Designing a nanobody against a Fretibacterium nucleotidyltransferase

The target, a predicted nucleotidyltransferase from Fretibacterium, or possibly one domain of it: MLPSITLESEQGQLTKEHIAALIQPVAKKYGIKAVWIFGSRARGDHRPDSDVDLLIRLDGETVNGFAIGGIYNDLNKAIPNIDVDMIEESALEDRLKNLSRSHVNFKKNVLRERVLLYAEN

The starting binder, a nanobody (VHH) of 119 residues: QVQLVESGGGLVQAGGTLKLSCAASGSTISNYNMAWYRQAPGKQRELVASIRPGGITNYADSVKGRFTISKDNAENTLYLRMNSLKPEDTAVYYCKAKLSLGYDREPYWGQGTQVTVSS

Here is the predicted structure of the unmutated complex.
């Protein structure tokens, strides 16, 4: 049997490359500027049922609360059977302005471990 | 530290209804992404439904329209109402809690509750 392009949803492991392919239509639909993966899947110590943790960069001029909910739902539809958690980049910065030491460490860890999956242009 | 205890599982005929509960202690669930997963024998554990602190929900395609995830902050309890149950829904159901934001991102899991749907 000759191989063809195979998306992750049916048979294989969910890799960072497969996640990138699955989220690309969502990123284009919403004009997302960039998507990174972080957490256990970025580090490579995940379990098969570990969350997909995404950091996204949006165009602040065009984004509102309805778009955030739509992005969340469409990302979870694109990657079935696993919870997709997302953090919008500006919310990470706003968190730090009001923060305990634990929140500062969270930002540092996300920025250290993140891996780019998608960038517009 | 969060502890999660599921209950409400059991044996039910196809087409029936069950309501699962997940009682949380050690912290309030208001800041956690909460979810139900299930695992049938020999299968990977899979997402059934999730709910974020802001109330946004997500459902696996196989359960949409039949299952409803909800939470009660006053009781610190997560629920899954399961209607129109099918034999394919037979599994151990697990509650999961993961901080929405914060430095401790490892999830907490309950022990599970068995759901068996007879034909």

The site includes a helical face of the target bearing G69, Y72, N73, N76 and K77, and an acidic patch formed by D51 and D83 in loops and D53 and D85 in strands. Nearby lie the target's M86 and I87 and another helical stretch with S102, N105 and F106. At the start, the binder sets CDR2 against the helical face, while CDR1, CDR3 and part of the framework meet the aspartates.

All structures and outcomes here are computed predictions, not laboratory measurements. Numbering runs sequentially along each chain and follows no antibody scheme. Each step makes one or more replacements in the incumbent, the best design so far, and is judged against it.

1. The first step is N33K + R105I. The binder's N33, in CDR1, hydrogen-bonds to the target's D85, while R105, in CDR3, has no stable contact. Is the pair predicted to weaken the interaction? Yes, it weakens it, and the starting design stays. K33 forms salt bridges with the target's D83 and D85, I105 makes no lasting contact, and the binder's N58 gains a hydrogen bond to the target's N76. However, the binder's Y37 loses its hydrogen bond to the target's D83 backbone, and S50 loses its bond to the target's Y72. The long lysine may disturb its neighbours, though either replacement could be responsible.

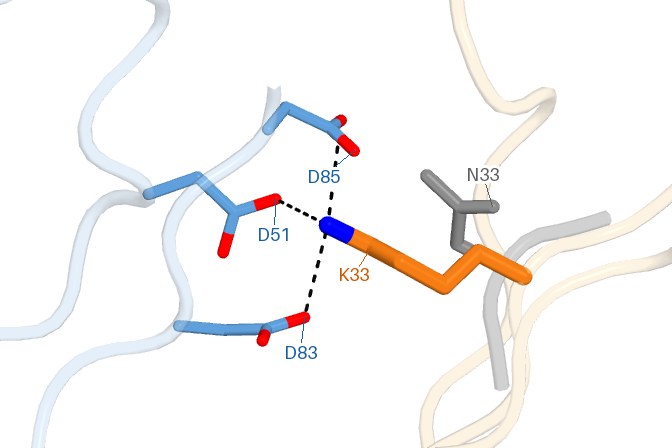
N33K beside the target's D51, D83 and D85, with the old side chain gray, the new one orange and target residues blue. In every panel, a dashed line is a polar contact in that particular model; the discussion ignores those that don't recur across predictions.

2. N58E changes a CDR2 residue that rests against the target's N76. Is binding lost in the model? Yes, it declines steeply, and the variant is dropped. No reliable pose emerges, so there are no new contacts to read. One possibility is that a carboxylate is costly to strip of water against this helix, even with the target's K77 nearby.

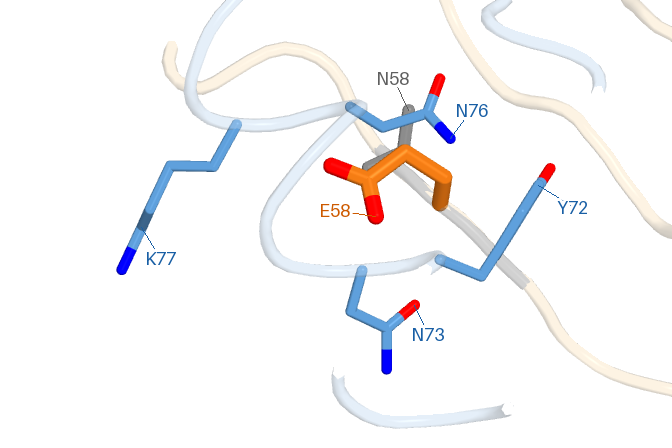
N58E laid onto the incumbent's pose, with the target's Y72, N73, N76 and K77.

3. S100W alters a CDR3 serine that only grazes the target's D85. Would it be a predicted setback? Yes, binding worsens, and the incumbent stands. The tryptophan merely brushes the target's D85 and M86, while the binder's Y103 picks up a hydrogen bond to the target's E113. The large ring seems to find no pocket, but the contacts do not really explain the decline.

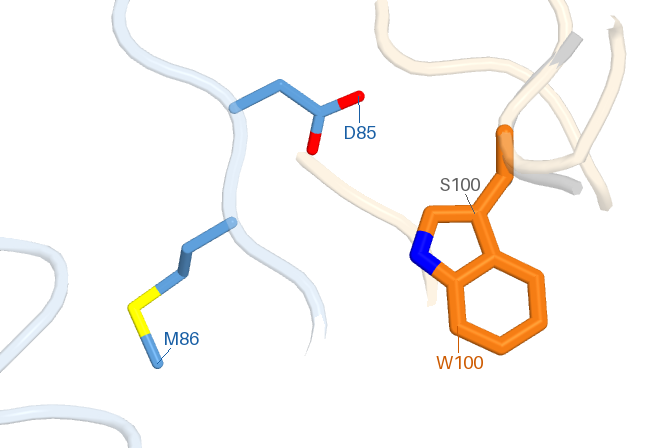
S100W with the target's D85 and M86.

4. In I56R + K96F, the CDR2 isoleucine lies against the target's G69 and Y72, and the CDR3 lysine forms a salt bridge with the target's D51. Is this variant predicted to bind more strongly? No, it appears to bind far more weakly and is set aside. It cannot be placed on the target with confidence. Putting charge on a nonpolar contact and removing charge from an ion pair are both plausible causes, and this step cannot separate them.

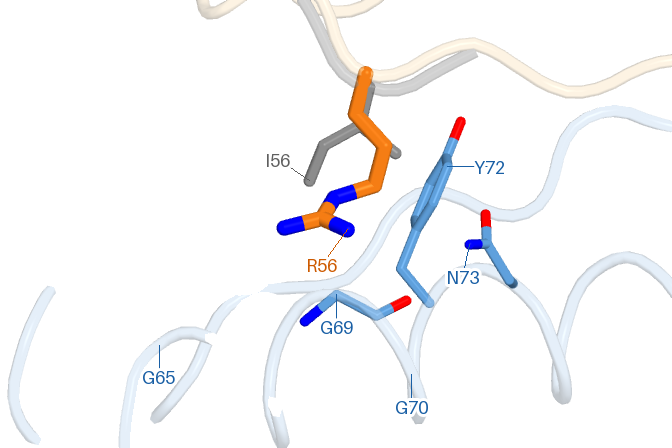
I56R laid onto the incumbent's pose, with the target's G65, G69, G70, Y72 and N73.

5. L101F changes a CDR3 leucine that leans on the target's I87 and R95. What is the call: keep, cut or indifferent? Indifferent; predicted binding is flat, so leucine stays. The phenylalanine still meets the target's I87 and exchanges R95 for L92 and F106. This greasy patch apparently accepts either hydrophobic side chain without rewarding the larger one.

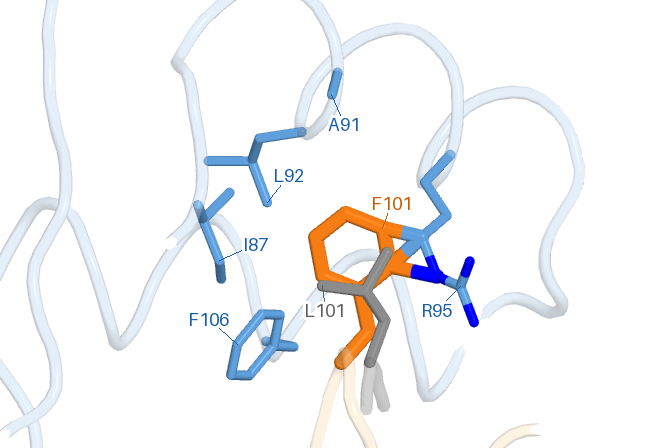
L101F with the target's I87, A91, L92, R95 and F106.

6. S100R + R105T changes two CDR3 residues, the serine that skims the target's D85 and an arginine with no settled partner. Does the pair weaken the modelled interaction? No, it is essentially unaffected, and the incumbent remains. R100 forms a salt bridge with the target's E88, and T105 stays out of steady contact. An ion pair at the rim may be worth little because water competes for it, or the two effects may cancel.

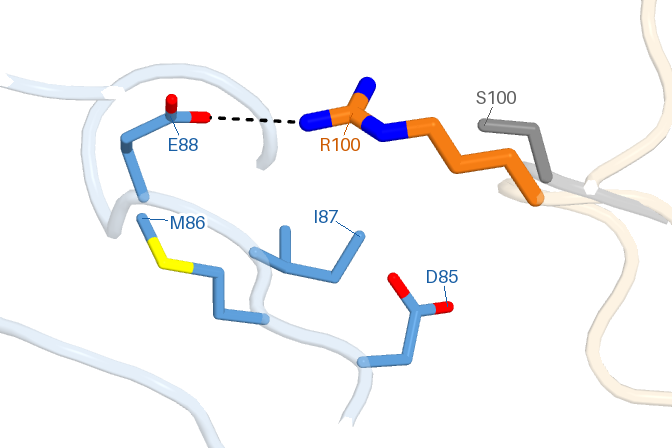
S100R with the target's D85, M86, I87 and E88.

7. Next is S50P + R105L. The binder's S50, in CDR2, hydrogen-bonds to the target's Y72 and D83, while R105 still has no regular contact. Is predicted binding lost? Yes, it falls sharply, and neither replacement is kept. The model finds no convincing complex. Proline is the natural suspect, since it removes the hydroxyl and constrains the backbone, but it is not tested alone.

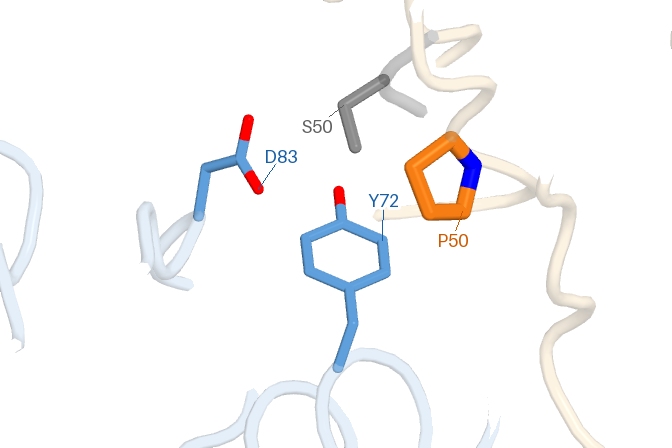
S50P with the target's Y72 and D83.

8. N33I replaces the CDR1 asparagine that hydrogen-bonds to the target's D85. Would this move the binder backward in the prediction? Yes, a long way, so asparagine stays. The binder's placement becomes uncertain. Isoleucine cannot donate a side-chain hydrogen bond and would put a branched hydrocarbon beside the target's carboxylates, which probably explains the drop.

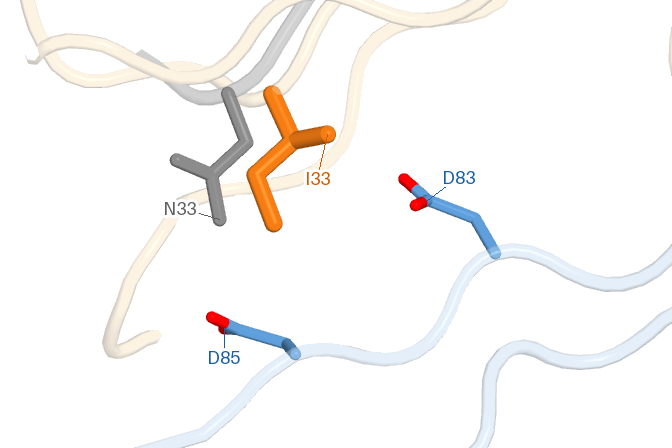
N33I with the target's D83 and D85.

9. N58F returns to the CDR2 asparagine that sits against the target's N76. Is this variant predicted to bind more strongly? Yes, it appears to, and it becomes the incumbent. The phenylalanine spreads across the target's Y72, N73, N76 and K77. Elsewhere, the binder's T57 gains a backbone hydrogen bond to the target's N73, Y103 gains one to the target's S102, and K98 adds a salt bridge with the target's D85. The binder's R45 also no longer sits close to the like-charged R47 of the target. A broad, uncharged ring seems to cover this helix and settle the whole interface in a way that asparagine and glutamate do not.

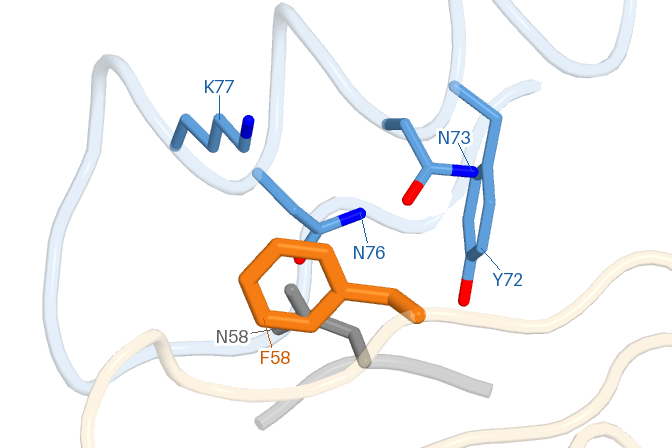
N58F with the target's Y72, N73, N76 and K77.

10. N33V + S100N is made with F58 in place. The binder's N33 still bonds to the target's D85, and S100 now lightly brushes the target's I87 and F106. Keep, cut or indifferent? Cut; predicted binding is much worse. No trustworthy pose is found. Valine, like isoleucine in step 8, offers the aspartate no hydrogen bond, which makes it the likelier cause, although S100N may contribute.

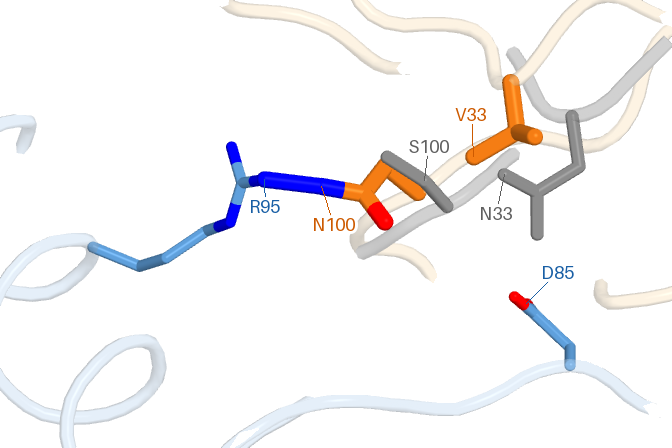
N33V + S100N with the target's D85 and R95.

11. K96Y replaces the CDR3 lysine that pairs with the target's D51. Is it expected to weaken the interaction? Yes, severely, and lysine is retained. The model no longer settles on a binding arrangement. Tyrosine is bulky and has no positive charge to offer the aspartate. Together with K96F in step 4, this suggests that an aromatic ring cannot stand in for the salt bridge.

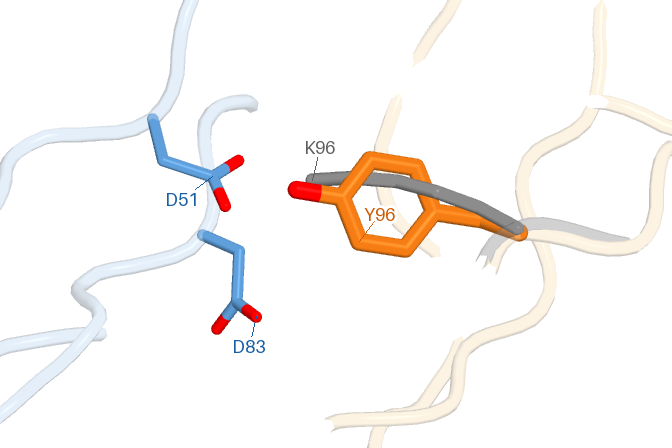
K96Y laid onto the incumbent's pose, with the target's D51 and D83.

12. In R52Y + L99Y, the CDR2 arginine lies along the target's Y72 and, in this incumbent, hydrogen-bonds to the backbone of the target's M86. L99, in CDR3, has no persistent contact. Is binding lost in the prediction? Yes, it declines heavily, and the pair is discarded. The complex has no dependable pose. Tyrosine may be unable to copy arginine's combination of packing and long reach, but L99Y could also upset the CDR3 loop.

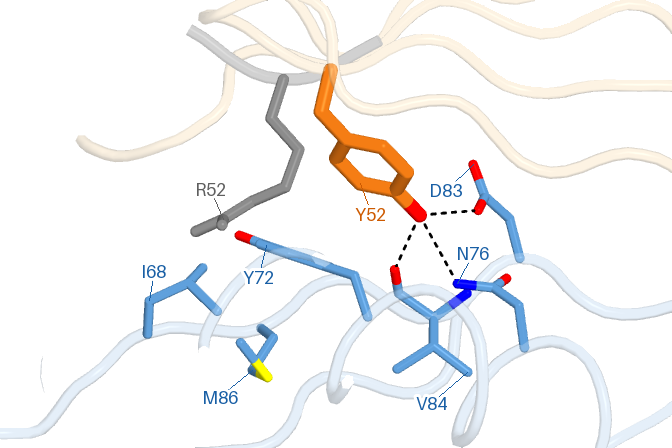
R52Y with the target's I68, Y72, N76, D83, V84 and M86.

13. E106K reverses the charge of a CDR3 residue that has no steady hold on the target. Would it be a predicted setback? No, more like standing still, and the incumbent is unchanged. The lysine finds no stable partner either, and the binder's F58 loses its packing against the target's Y72 at no clear cost. Positive charge seems of little use when it does not reach the acidic patch.

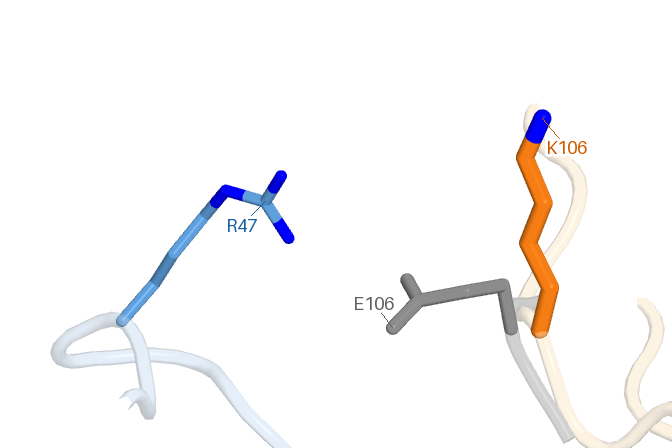
E106K with the target's R47.

14. R105L now comes alone. In this incumbent, unlike the starting design, the CDR3 arginine forms salt bridges with the target's D53 and D85 and lies against the target's F106. Is the variant predicted to bind more strongly? No, it appears to bind more weakly, so arginine stays. Leucine keeps none of those contacts. The binder's Y103 also leaves the target's S102 and N105 for R43, F106 and N109. The lost ion pairs and this shift probably account for the decline. A position that looked idle in step 6 can matter once the interface has changed around it.

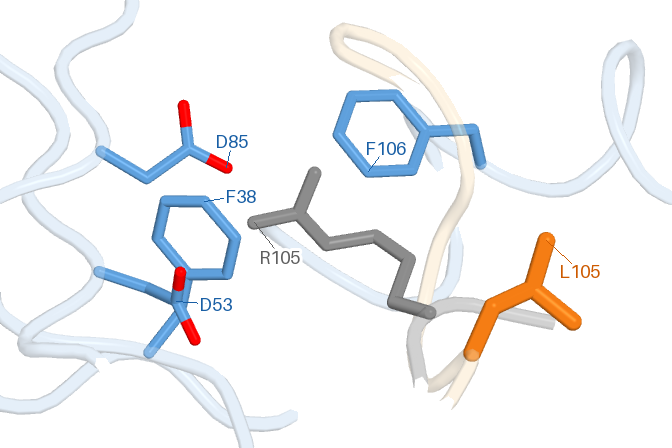
R105L with the target's F38, D53, D85 and F106.

15. Y103E changes a CDR3 tyrosine that packs against the target's S102 and N105 and makes a backbone hydrogen bond to S102. What is the call on this one? Keep; predicted binding improves, and the variant becomes the incumbent. Glutamate preserves those contacts and adds a backbone-to-backbone hydrogen bond with the target's S102 and a hydrogen bond to the target's N105. A slimmer hydrogen-bond acceptor seems to suit this polar spot better than a ring does.

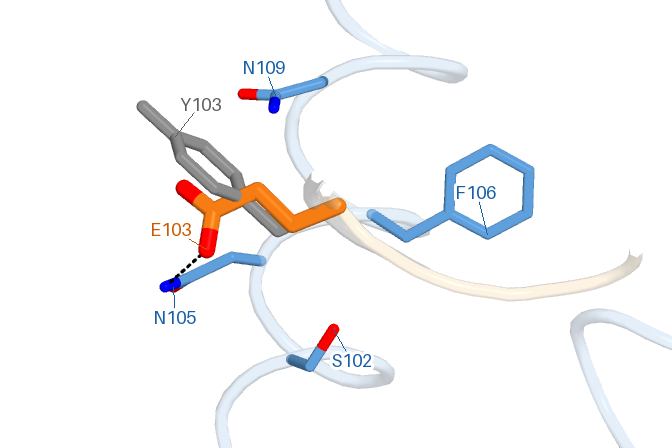
Y103E with the target's S102, N105, F106 and N109.

16. In G54D + K98R, the CDR2 glycine has no lasting contact, while the CDR3 lysine forms salt bridges with the target's D51, D53 and D85. Does the pair weaken the modelled interaction? No, the interaction tightens, and both replacements pass into the new incumbent. R98 keeps those salt bridges and also packs against the target's D51, whereas D54 gains no steady partner. Arginine's broad, flat charged group may span the aspartates better, but without separate variants neither replacement can take the credit.

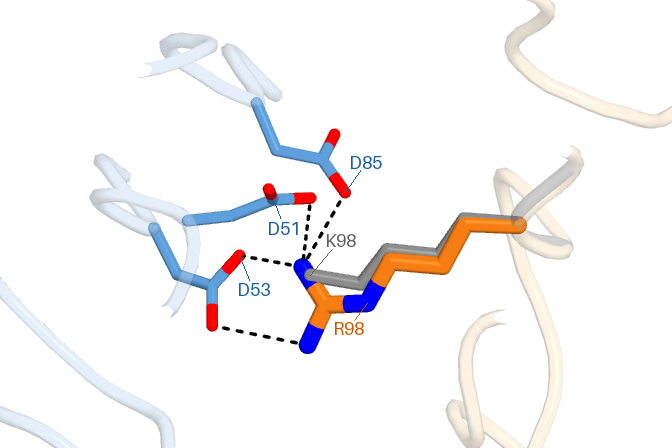
K98R with the target's D51, D53 and D85.

17. R52S + G102L changes the CDR2 arginine that meets the target's Y72 and M86 backbone, along with a CDR3 glycine that just skims the target's S102 and F106. Is predicted binding lost? Yes, it drops a great deal, and the incumbent holds. No credible pose remains. Serine is probably too short to make the arginine's contacts, and leucine may crowd or stiffen the loop. As in step 12, the effect of replacing R52 is not isolated.

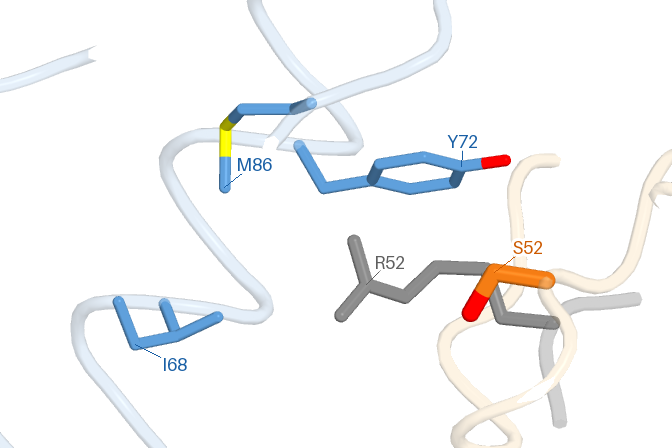
R52S with the target's I68, Y72 and M86.

The best design overall comes from step 16 and carries G54D + N58F + K98R + Y103E. It is predicted to bind far better than the starting design, with a confidently modelled interface.

Its sequence: QVQLVESGGGLVQAGGTLKLSCAASGSTISNYNMAWYRQAPGKQRELVASIRPDGITFYADSVKGRFTISKDNAENTLYLRMNSLKPEDTAVYYCKARLSLGEDREPYWGQGTQVTVSS

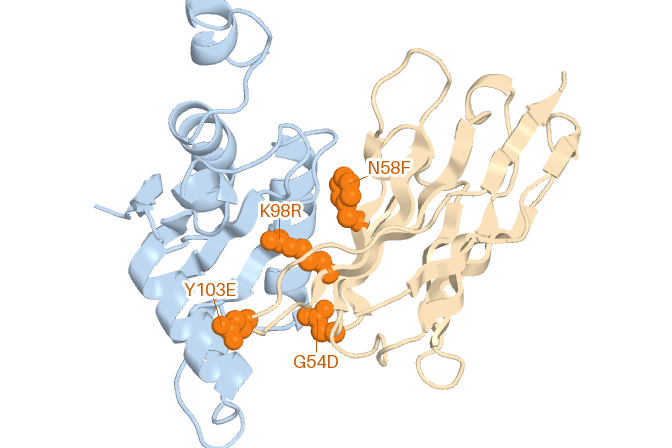
The whole final complex, with the target pale blue, the binder pale orange and the side chains that differ from the start as orange spheres.

At the target's acidic patch, the predictions favor well-placed positive charges and hydrogen-bond donors. The binder's K96 pairs with the target's D51, R98 with D51, D53 and D85, and R105 with D53 and D85. Asparagine at binder position 33 bonds to the target's D85, and the framework Y37 and L47 hold the loop around the target's D83.

Along the target's helix from I68 to K77, the predictions favor broad packing, with an aromatic ring at binder position 58 and the hydrophobic I56 beside it. The binder's S50 and R52 also engage the target's Y72 and look worth preserving, although these two and I56 are only ever replaced in pairs with other residues. Near the target's I87 and F106, either leucine or phenylalanine serves at binder position 101, and the target's S102 and N105 are better met by glutamate than tyrosine at binder position 103.

The predictions argue against hydrophobic side chains at binder positions 33, 96 and, once it is engaged, 105, and against glutamate at 58 or tryptophan at 100. Extra positive charge away from the aspartates shows no predicted benefit.